The target was a bacterial YgiT-type zinc finger domain-containing protein.

Target sequence: MKCVICKTGQTHPGTTTVTLQRANTVVVIRDVPAEICENCGEHYLSEPTAKRVYADADETARRHVEVEIQRYAA

Starting binder sequence: SDKDFIKENFALMMNIPRLFEKTGNADEALEELEEEAEELSDELKEIVKSFISEIKEGLELFKNGDSEKAETKLQDAILKFMSEARAVLS

Co-folded model of the target and the binder:
Amino acid sequence: MKCVICKTGQTHPGTTTVTLQRANTVVVIRDVPAEICENCGEHYLSEPTAKRVYADADETARRHVEVEIQRYAA
Amino acid sequence: SDKDFIKENFALMMNIPRLFEKTGNADEALEELEEEAEELSDELKEIVKSFISEIKEGLELFKNGDSEKAETKLQDAILKFMSEARAVLS
Repeated sequence: MKCVICKTGQTHPGTTTVTLQRANTVVVIRDVPAEICENCGEHYLSEPTAKRVYADADETARRHVEVEIQRYAA
Repeated sequence: SDKDFIKENFALMMNIPRLFEKTGNADEALEELEEEAEELSDELKEIVKSFISEIKEGLELFKNGDSEKAETKLQDAILKFMSEARAVLS
């Protein structure tokens, strides 16, 4: 798709590391499937992927974990 | 349709904070979302209008130098939107 940030590059399938901060909790999720902009490097998650990523981050924050690093499970 | 709106605008809605961070301006994107949202069902329209209002508040916090409060506000808006939109479209 056309990148919505730089409005110049096309996105292509790849993987990315997503870092989310929720209050005192930082969640790092590795190997997340994403569309990556060839020009600026911004990543874009599909709706199913984003739902899972945000759900995992929310669950981690509810357990009062300060930092968690995990790998995306398809 | 409601599903088409989400499909076409999801990337933008999830990334307005990064758009502002990279370009310094999200006003045009938010105005377009507001205009497109007028065609949605009343239920999704209210969800999207609430999202836009909360994003604007979070961006104002960034503009005022309250970056930590802004980050929390913006993330909460995104999480709330995803939860509410999922309920409507399921």

All structures and outcomes were computed rather than measured, with each mutation's effect inferred from the predicted interface.

## Round 1

The binder first received Leu12→Lys + Gln75→Ile. Leu12, in helix 1, had grazed target Val4, while Gln75, in helix 4, had hydrogen-bonded to the backbone of target Gln21. The pair was a setback for predicted binding, so the starting design remained the running best. No reliable complex emerged. Isoleucine's side chain cannot hydrogen-bond, but either mutation could have been responsible.

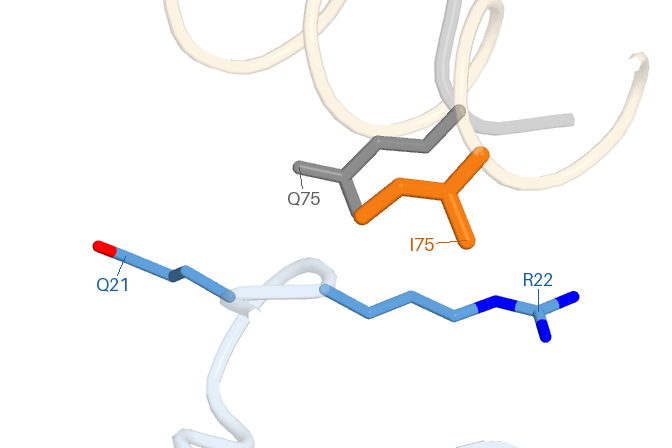
Binder Gln75→Ile, with the old side chain gray, the new one orange, and target Gln21 and Arg22 blue. These views use one predicted model apiece and draw its polar contacts as dashes; only those that persist from model to model count as bonds in the text.

## Round 2

Arg86→Asp reversed a charge in binder helix 4 that had rested against the likewise positive target Lys51. Set against the running best, the variant was about equal in predicted binding and was not kept. Asp86 formed a salt bridge with Lys51, but binder Arg18 lost its contacts with target His43, possibly offsetting the gain.

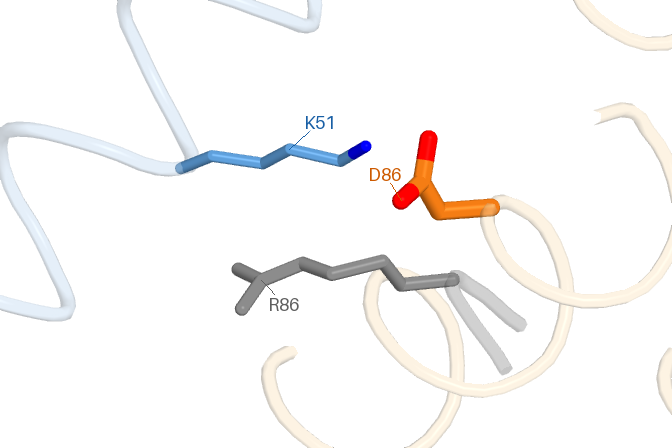
Binder Arg86→Asp beside target Lys51.

## Round 3

Leu79→Phe enlarged a residue of binder helix 4 that had lain against target Tyr54. The variant was predicted to outperform the running best by far, and replaced it. Phe79 retained Tyr54 and also reached target Leu20, Arg22, Ala57 and Asp58. Its broad ring probably filled space between the target's strand and helix that leucine had left open.

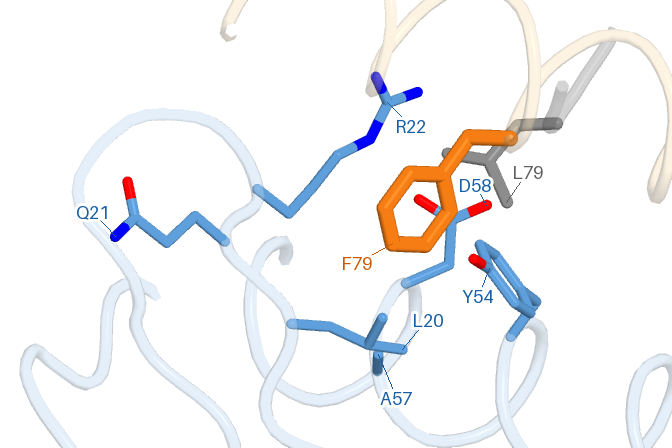
Binder Leu79→Phe among target Leu20, Arg22, Tyr54, Ala57 and Asp58.

## Round 4

The binder next received Met14→His + Ile52→Leu + Ser83→Leu. Met14, in helix 1, had touched target Tyr54; Ile52 (helix 3) and Ser83 (helix 4) had no steady target partners. The changes boosted predicted binding, and all were carried forward. His14 added a hydrogen bond to Tyr54, Leu83 reached target Asp58, and Leu52 stayed out of contact. Either new interaction may have helped.

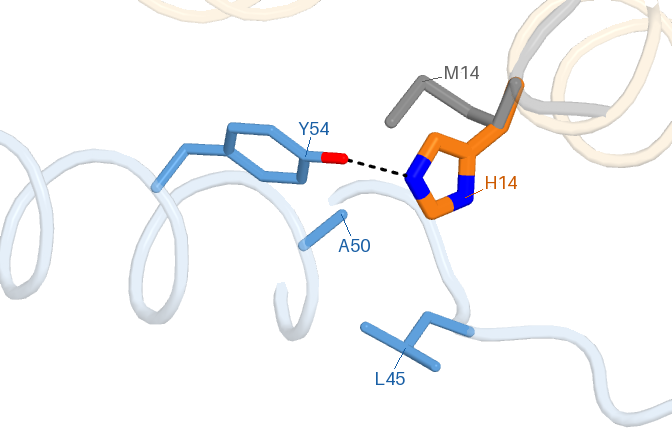
Binder Met14→His near target Leu45, Ala50 and Tyr54.

## Round 5

Phe10→Leu + Phe79→Asn removed two binder rings. Phe10, in helix 1, had covered target Ser46, Glu47 and Ala50, and Phe79 had occupied the site between target Leu20 and Tyr54. The pair was a large setback for modelled binding and was dropped. The binder could not be placed confidently, plausibly because too much nonpolar packing had gone.

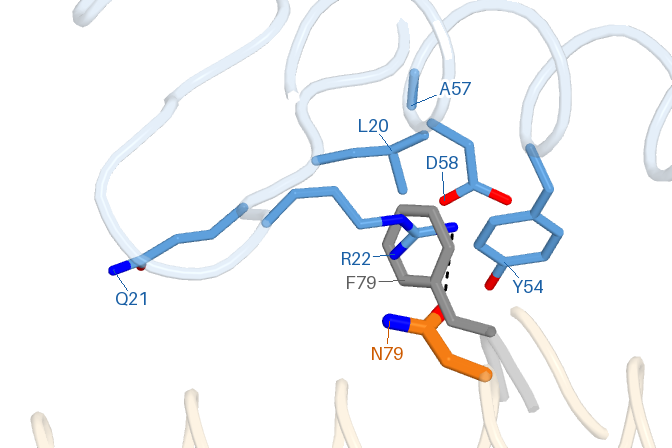
Binder Phe79→Asn with target Leu20, Arg22 and Tyr54.

## Round 6

Arg18→Met + Leu19→Lys + Leu89→Met altered helix 1 and the binder's tail. Arg18 and Leu19 had touched target Ile5, Arg18 had also paired with target Glu42, and Leu89 had brushed target Glu47. Predicted binding was far inferior to that of the running best, which stood. No dependable arrangement was found, though methionine could not have preserved the salt bridge to Glu42.

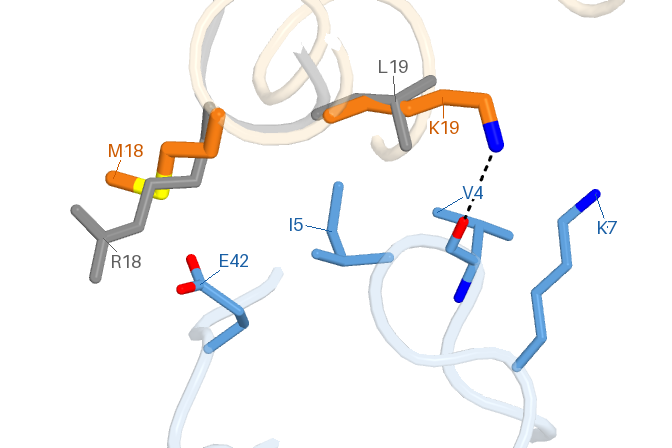
Binder Arg18→Met + Leu19→Lys near target Ile5, Lys7 and Glu42.

## Round 7

Ala85→Leu extended a residue of binder helix 4 with no consistent target contact. The variant outperformed the running best in the prediction and succeeded it. Leu85 only skimmed target Lys51, while binder Arg86 gained target Ala55 and binder Met82 left Lys51. So light a touch hardly explained the gain, which may have come from neighbouring side chains settling differently.

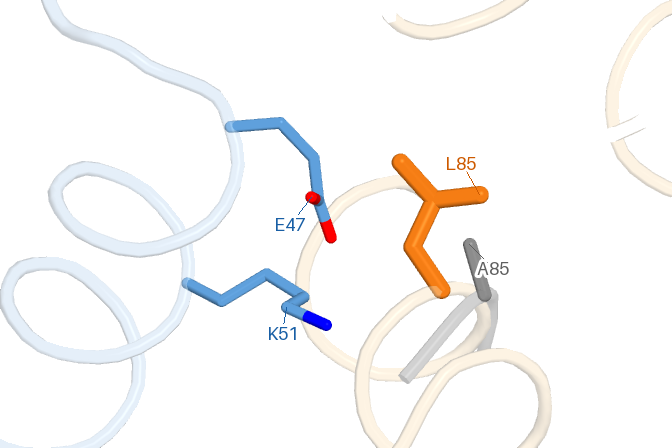
Binder Ala85→Leu beside target Glu47 and Lys51.

## Round 8

In Asn15→Lys + Lys80→Asp, binder Asn15 (helix 1) had rested on target Tyr44, whereas binder Lys80 (helix 4) had no lasting target contact. Swapped into the running best, the pair strengthened computed binding and was retained. Lys15 kept Tyr44, formed a salt bridge with target Glu42 and hydrogen-bonded to the backbone of target His43. Asp80 paired with target Arg22. Better charge matching was the likely reason, although neither mutation was tested alone.

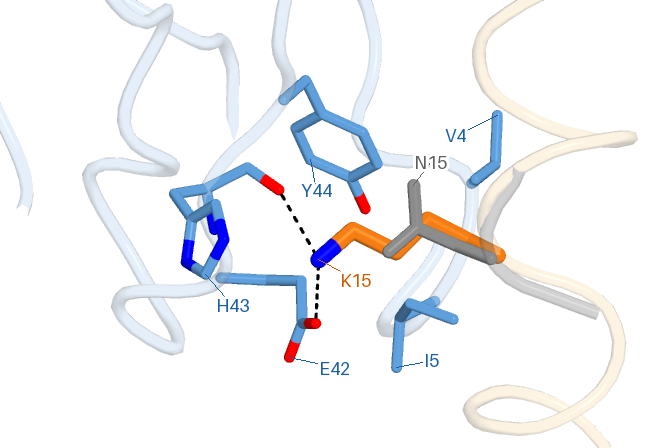
Binder Asn15→Lys with target Glu42, His43 and Tyr44.

## Round 9

Ile6→His + Phe79→Met changed the binder's helix 1 contact with target Glu47 and its ring between target Leu20 and Tyr54, respectively. The combination was a severe setback for predicted binding and was discarded. It gave no trustworthy complex. Flexible methionine may have substituted poorly for a flat ring, but His6 could also have contributed.

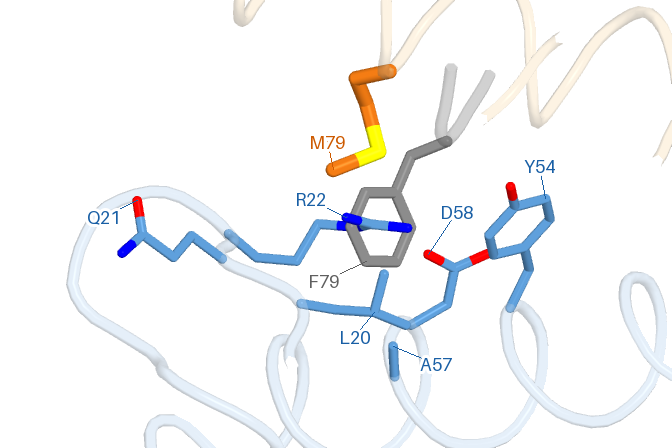
Binder Phe79→Met among target Leu20, Arg22 and Tyr54.

## Round 10

Leu19→Arg put a charge where the binder had touched target Ile5. Predicted binding was indistinguishable from that of the running best, so leucine stayed. Arg19 hydrogen-bonded to the backbone of target Val4 but approached the positive target Lys7, and binder Lys22 lost Ile5. These effects seemed to cancel.

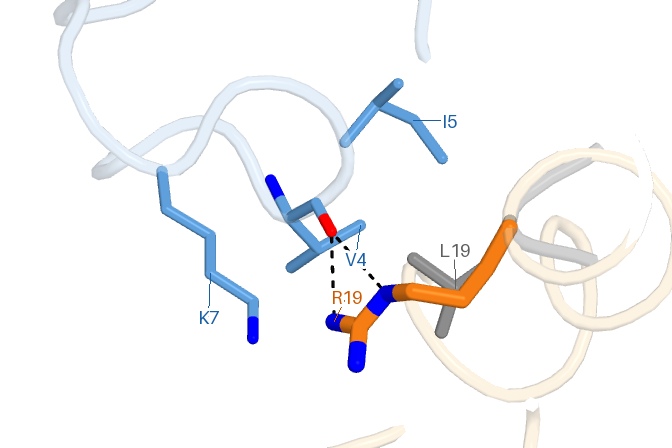
Binder Arg19, from Leu19→Arg, near target Val4, Ile5 and Lys7.

## Round 11

Leu12→Trp enlarged the binder residue that had just reached target Val4. The variant was predicted to fall far short of the running best and was rejected. Trp12 pressed against Val4, but binder Ala11 lost target Tyr44, and binder His14 lost both its packing and its hydrogen bond with target Tyr54. Bulk at this edge probably displaced helix 1.

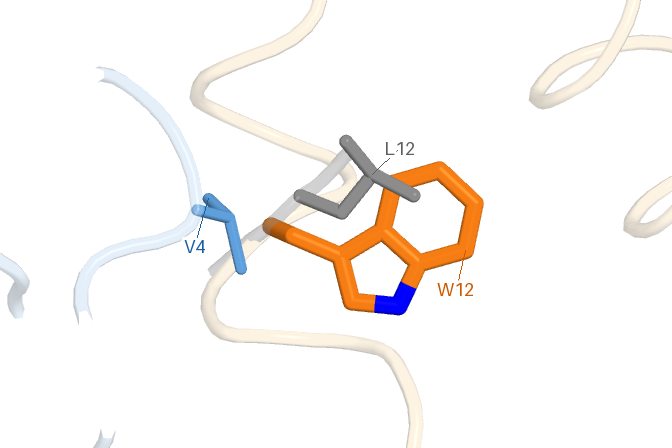
Binder Leu12→Trp beside target Val4.

## Round 12

Phe79→Arg replaced the binder ring that had contacted target Leu20, Arg22, Tyr54, Ala57 and Asp58. The change greatly impaired modelled binding and was not adopted. Arg79 formed a salt bridge with Asp58 but sat against the positive Arg22, which lost its bridges to binder Asp76 and Asp80. The new ion pair apparently could not repay the lost packing and disturbed charges.

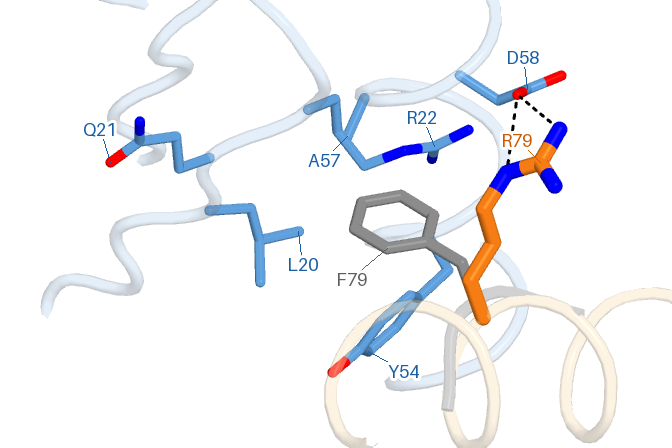
Binder Phe79→Arg with target Arg22, Tyr54 and Asp58.

## Round 13

Phe10→Tyr added a hydroxyl to the binder ring lying on target Ser46, Glu47 and Ala50. It was a major setback for predicted binding, and phenylalanine stayed. Tyr10 held only Glu47, while binder His14 lost target Leu45, and binder Leu85 and Arg86 lost target Lys51. The site seemed unable to accommodate the polar group without shifting both helices.

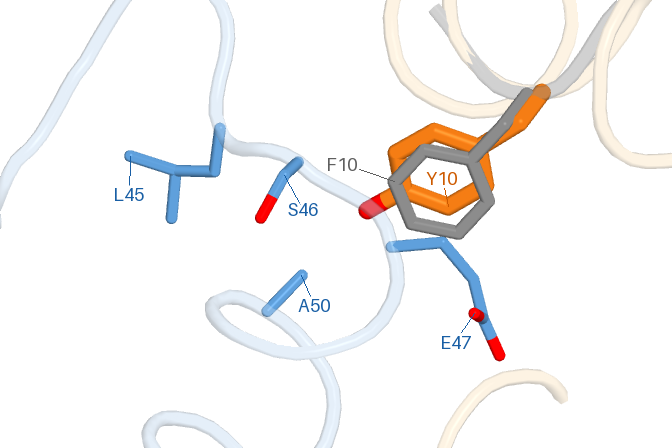
Binder Phe10→Tyr near target Ser46, Glu47 and Ala50.

## Round 14

Phe79→Leu restored the binder's original residue where the ring had spanned the target's strand and helix. Computed binding was far inferior, and the running best was unchanged. Leu79 touched target Arg22 and Tyr54 but missed Leu20, Ala57 and Asp58, suggesting that this site required reach and shape as well as hydrophobicity.

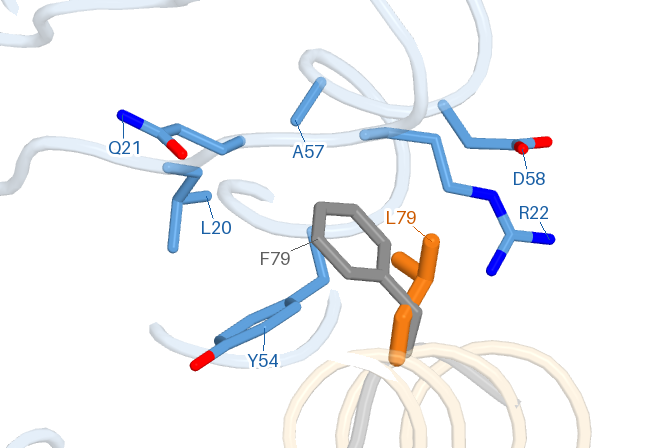
Binder Phe79→Leu among target Leu20, Arg22, Tyr54 and Ala57.

## Round 15

Arg18→Ile + Leu19→Phe + Leu85→Glu followed. Binder Arg18 had paired with target Glu42 and shared target Ile5 with Leu19, while binder Leu85 by now rested on target Lys51. The variant heavily underperformed the running best in the prediction and was set aside. Ile18 and Phe19 both touched Ile5, but position 18 lost its salt bridge. Glu85 paired with Lys51 yet lay near the negative target Glu47, and binder His14 left target Tyr54. Any of these costs could have mattered.

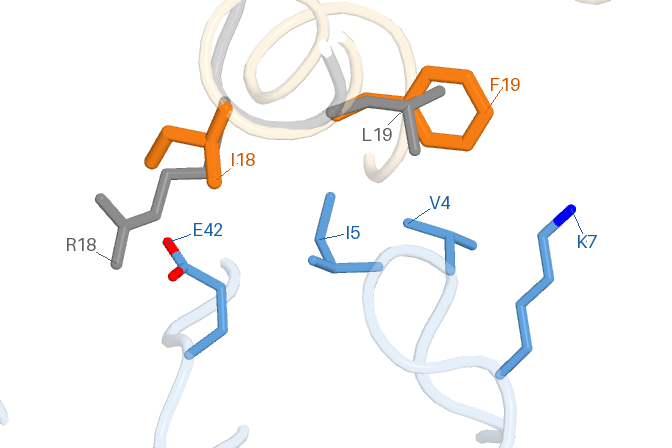
Binder Arg18→Ile + Leu19→Phe with target Ile5 and Glu42.

## Round 16

Phe10→His + Leu85→Met altered binder contacts with target Ser46, Glu47 and Ala50, and with target Lys51, respectively. The pair sharply weakened predicted binding and was not retained. His10 kept Glu47 and hydrogen-bonded to the backbone of target Leu45, but left Ser46 and Ala50. Met85 found no steady partner. As with tyrosine, a more polar ring may have suited position 10 poorly, though its effect was not isolated here.

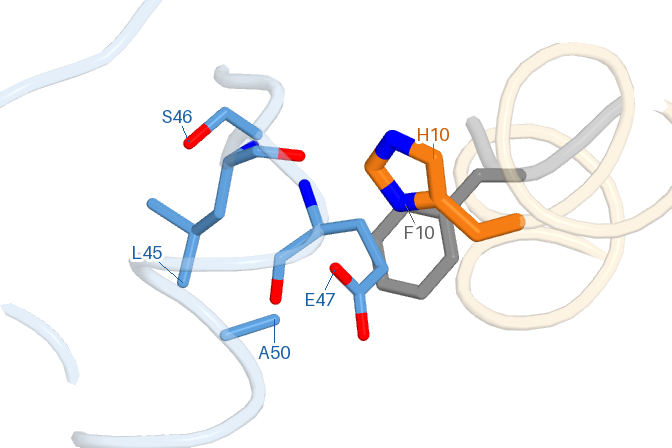
Binder Phe10→His beside target Leu45, Ser46, Glu47 and Ala50.

## Round 17

In Asp76→Trp + Leu83→Arg, both on binder helix 4, Asp76 had paired with target Arg22, and Leu83 had covered target Ala55 and Asp58. The pair was a setback for expected binding and was dropped. Trp76 lay against Arg22, while Arg83 bridged to Asp58 but approached Arg22, which also lost binder Asp80. Depriving that target arginine of its acidic partners probably outweighed the new contacts.

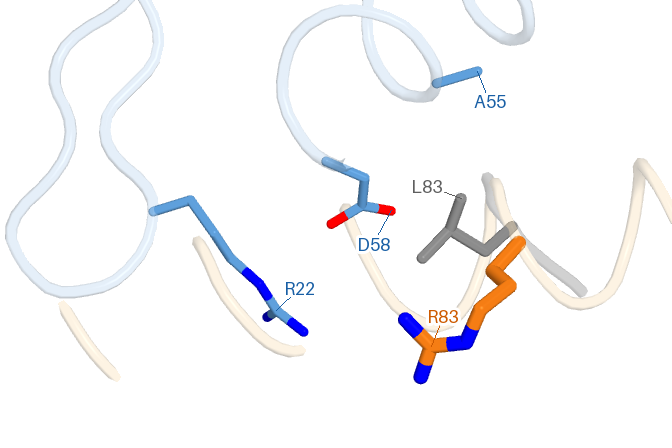
Binder Leu83→Arg near target Arg22, Ala55 and Asp58.

## Round 18

Met82→Tyr + Leu85→Tyr + Ser90→Gln changed helix 4 and the binder's tail. Met82 had contacted target Ala50 and Tyr54; Leu85 had rested on target Lys51, which Ser90 had grazed. Predicted binding was far inferior to that of the running best, which stood. Tyr82 kept methionine's partners, Tyr85 added a hydrogen bond to target Glu47, and Gln90 made no lasting contact. However, binder His14 lost target Leu45 and its hydrogen bond to Tyr54, and binder Arg86 lost target Ala55, perhaps because the larger rings crowded the interface.

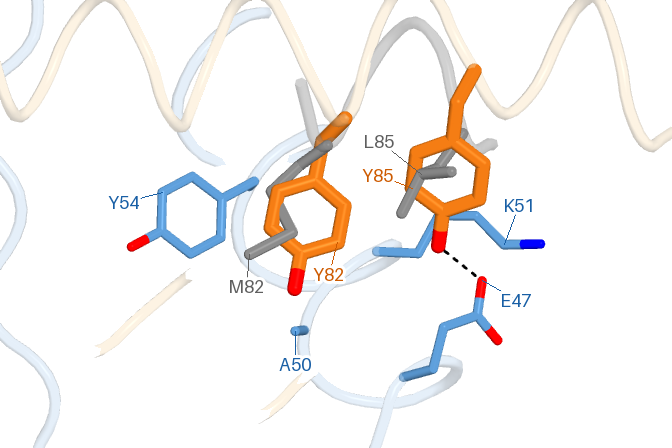
Binder Met82→Tyr + Leu85→Tyr with target Glu47, Ala50, Lys51 and Tyr54.

## What the predictions favored

The best design came from round 8 and was predicted to bind far better than the start, with a confidently modelled interface. It carried Met14→His + Asn15→Lys + Ile52→Leu + Leu79→Phe + Lys80→Asp + Ser83→Leu + Ala85→Leu.

Final binder sequence: SDKDFIKENFALMHKIPRLFEKTGNADEALEELEEEAEELSDELKEIVKSFLSEIKEGLELFKNGDSEKAETKLQDAIFDFMLELRAVLS

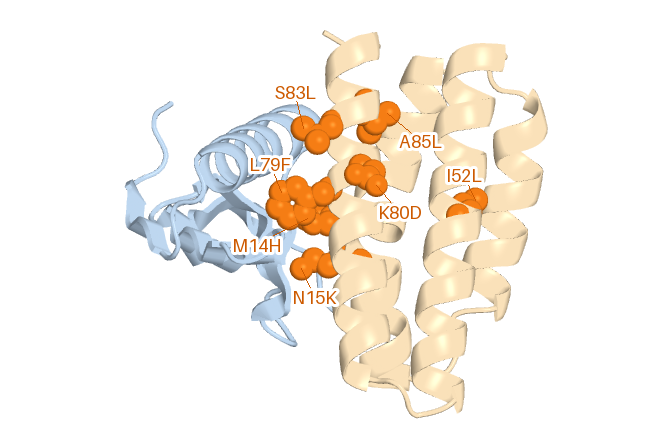
The final complex, with the target pale blue, the binder pale orange and side chains that differ from the start as orange spheres.

The predictions favored an interface carried by binder helices 1 and 4, each anchored by phenylalanine: Phe10 against target Ser46, Glu47 and Ala50, and Phe79 between target Leu20 and Tyr54. Single mutations supported both, as well as leucine at binder position 85. Evidence from combined mutations also favored binder His14 against target Tyr54, binder Leu83 over target Ala55 and Asp58, and complementary charges, with binder Lys15 and Arg18 facing target Glu42, and binder Asp76 and Asp80 facing target Arg22.

Binder positions 19 and 86 each tolerated a change of charge. The changes to avoid were nonaromatic residues at binder position 79, more polar rings at 10, tryptophan at 12, and new contacts gained at the expense of the existing network around target Tyr54 and Arg22.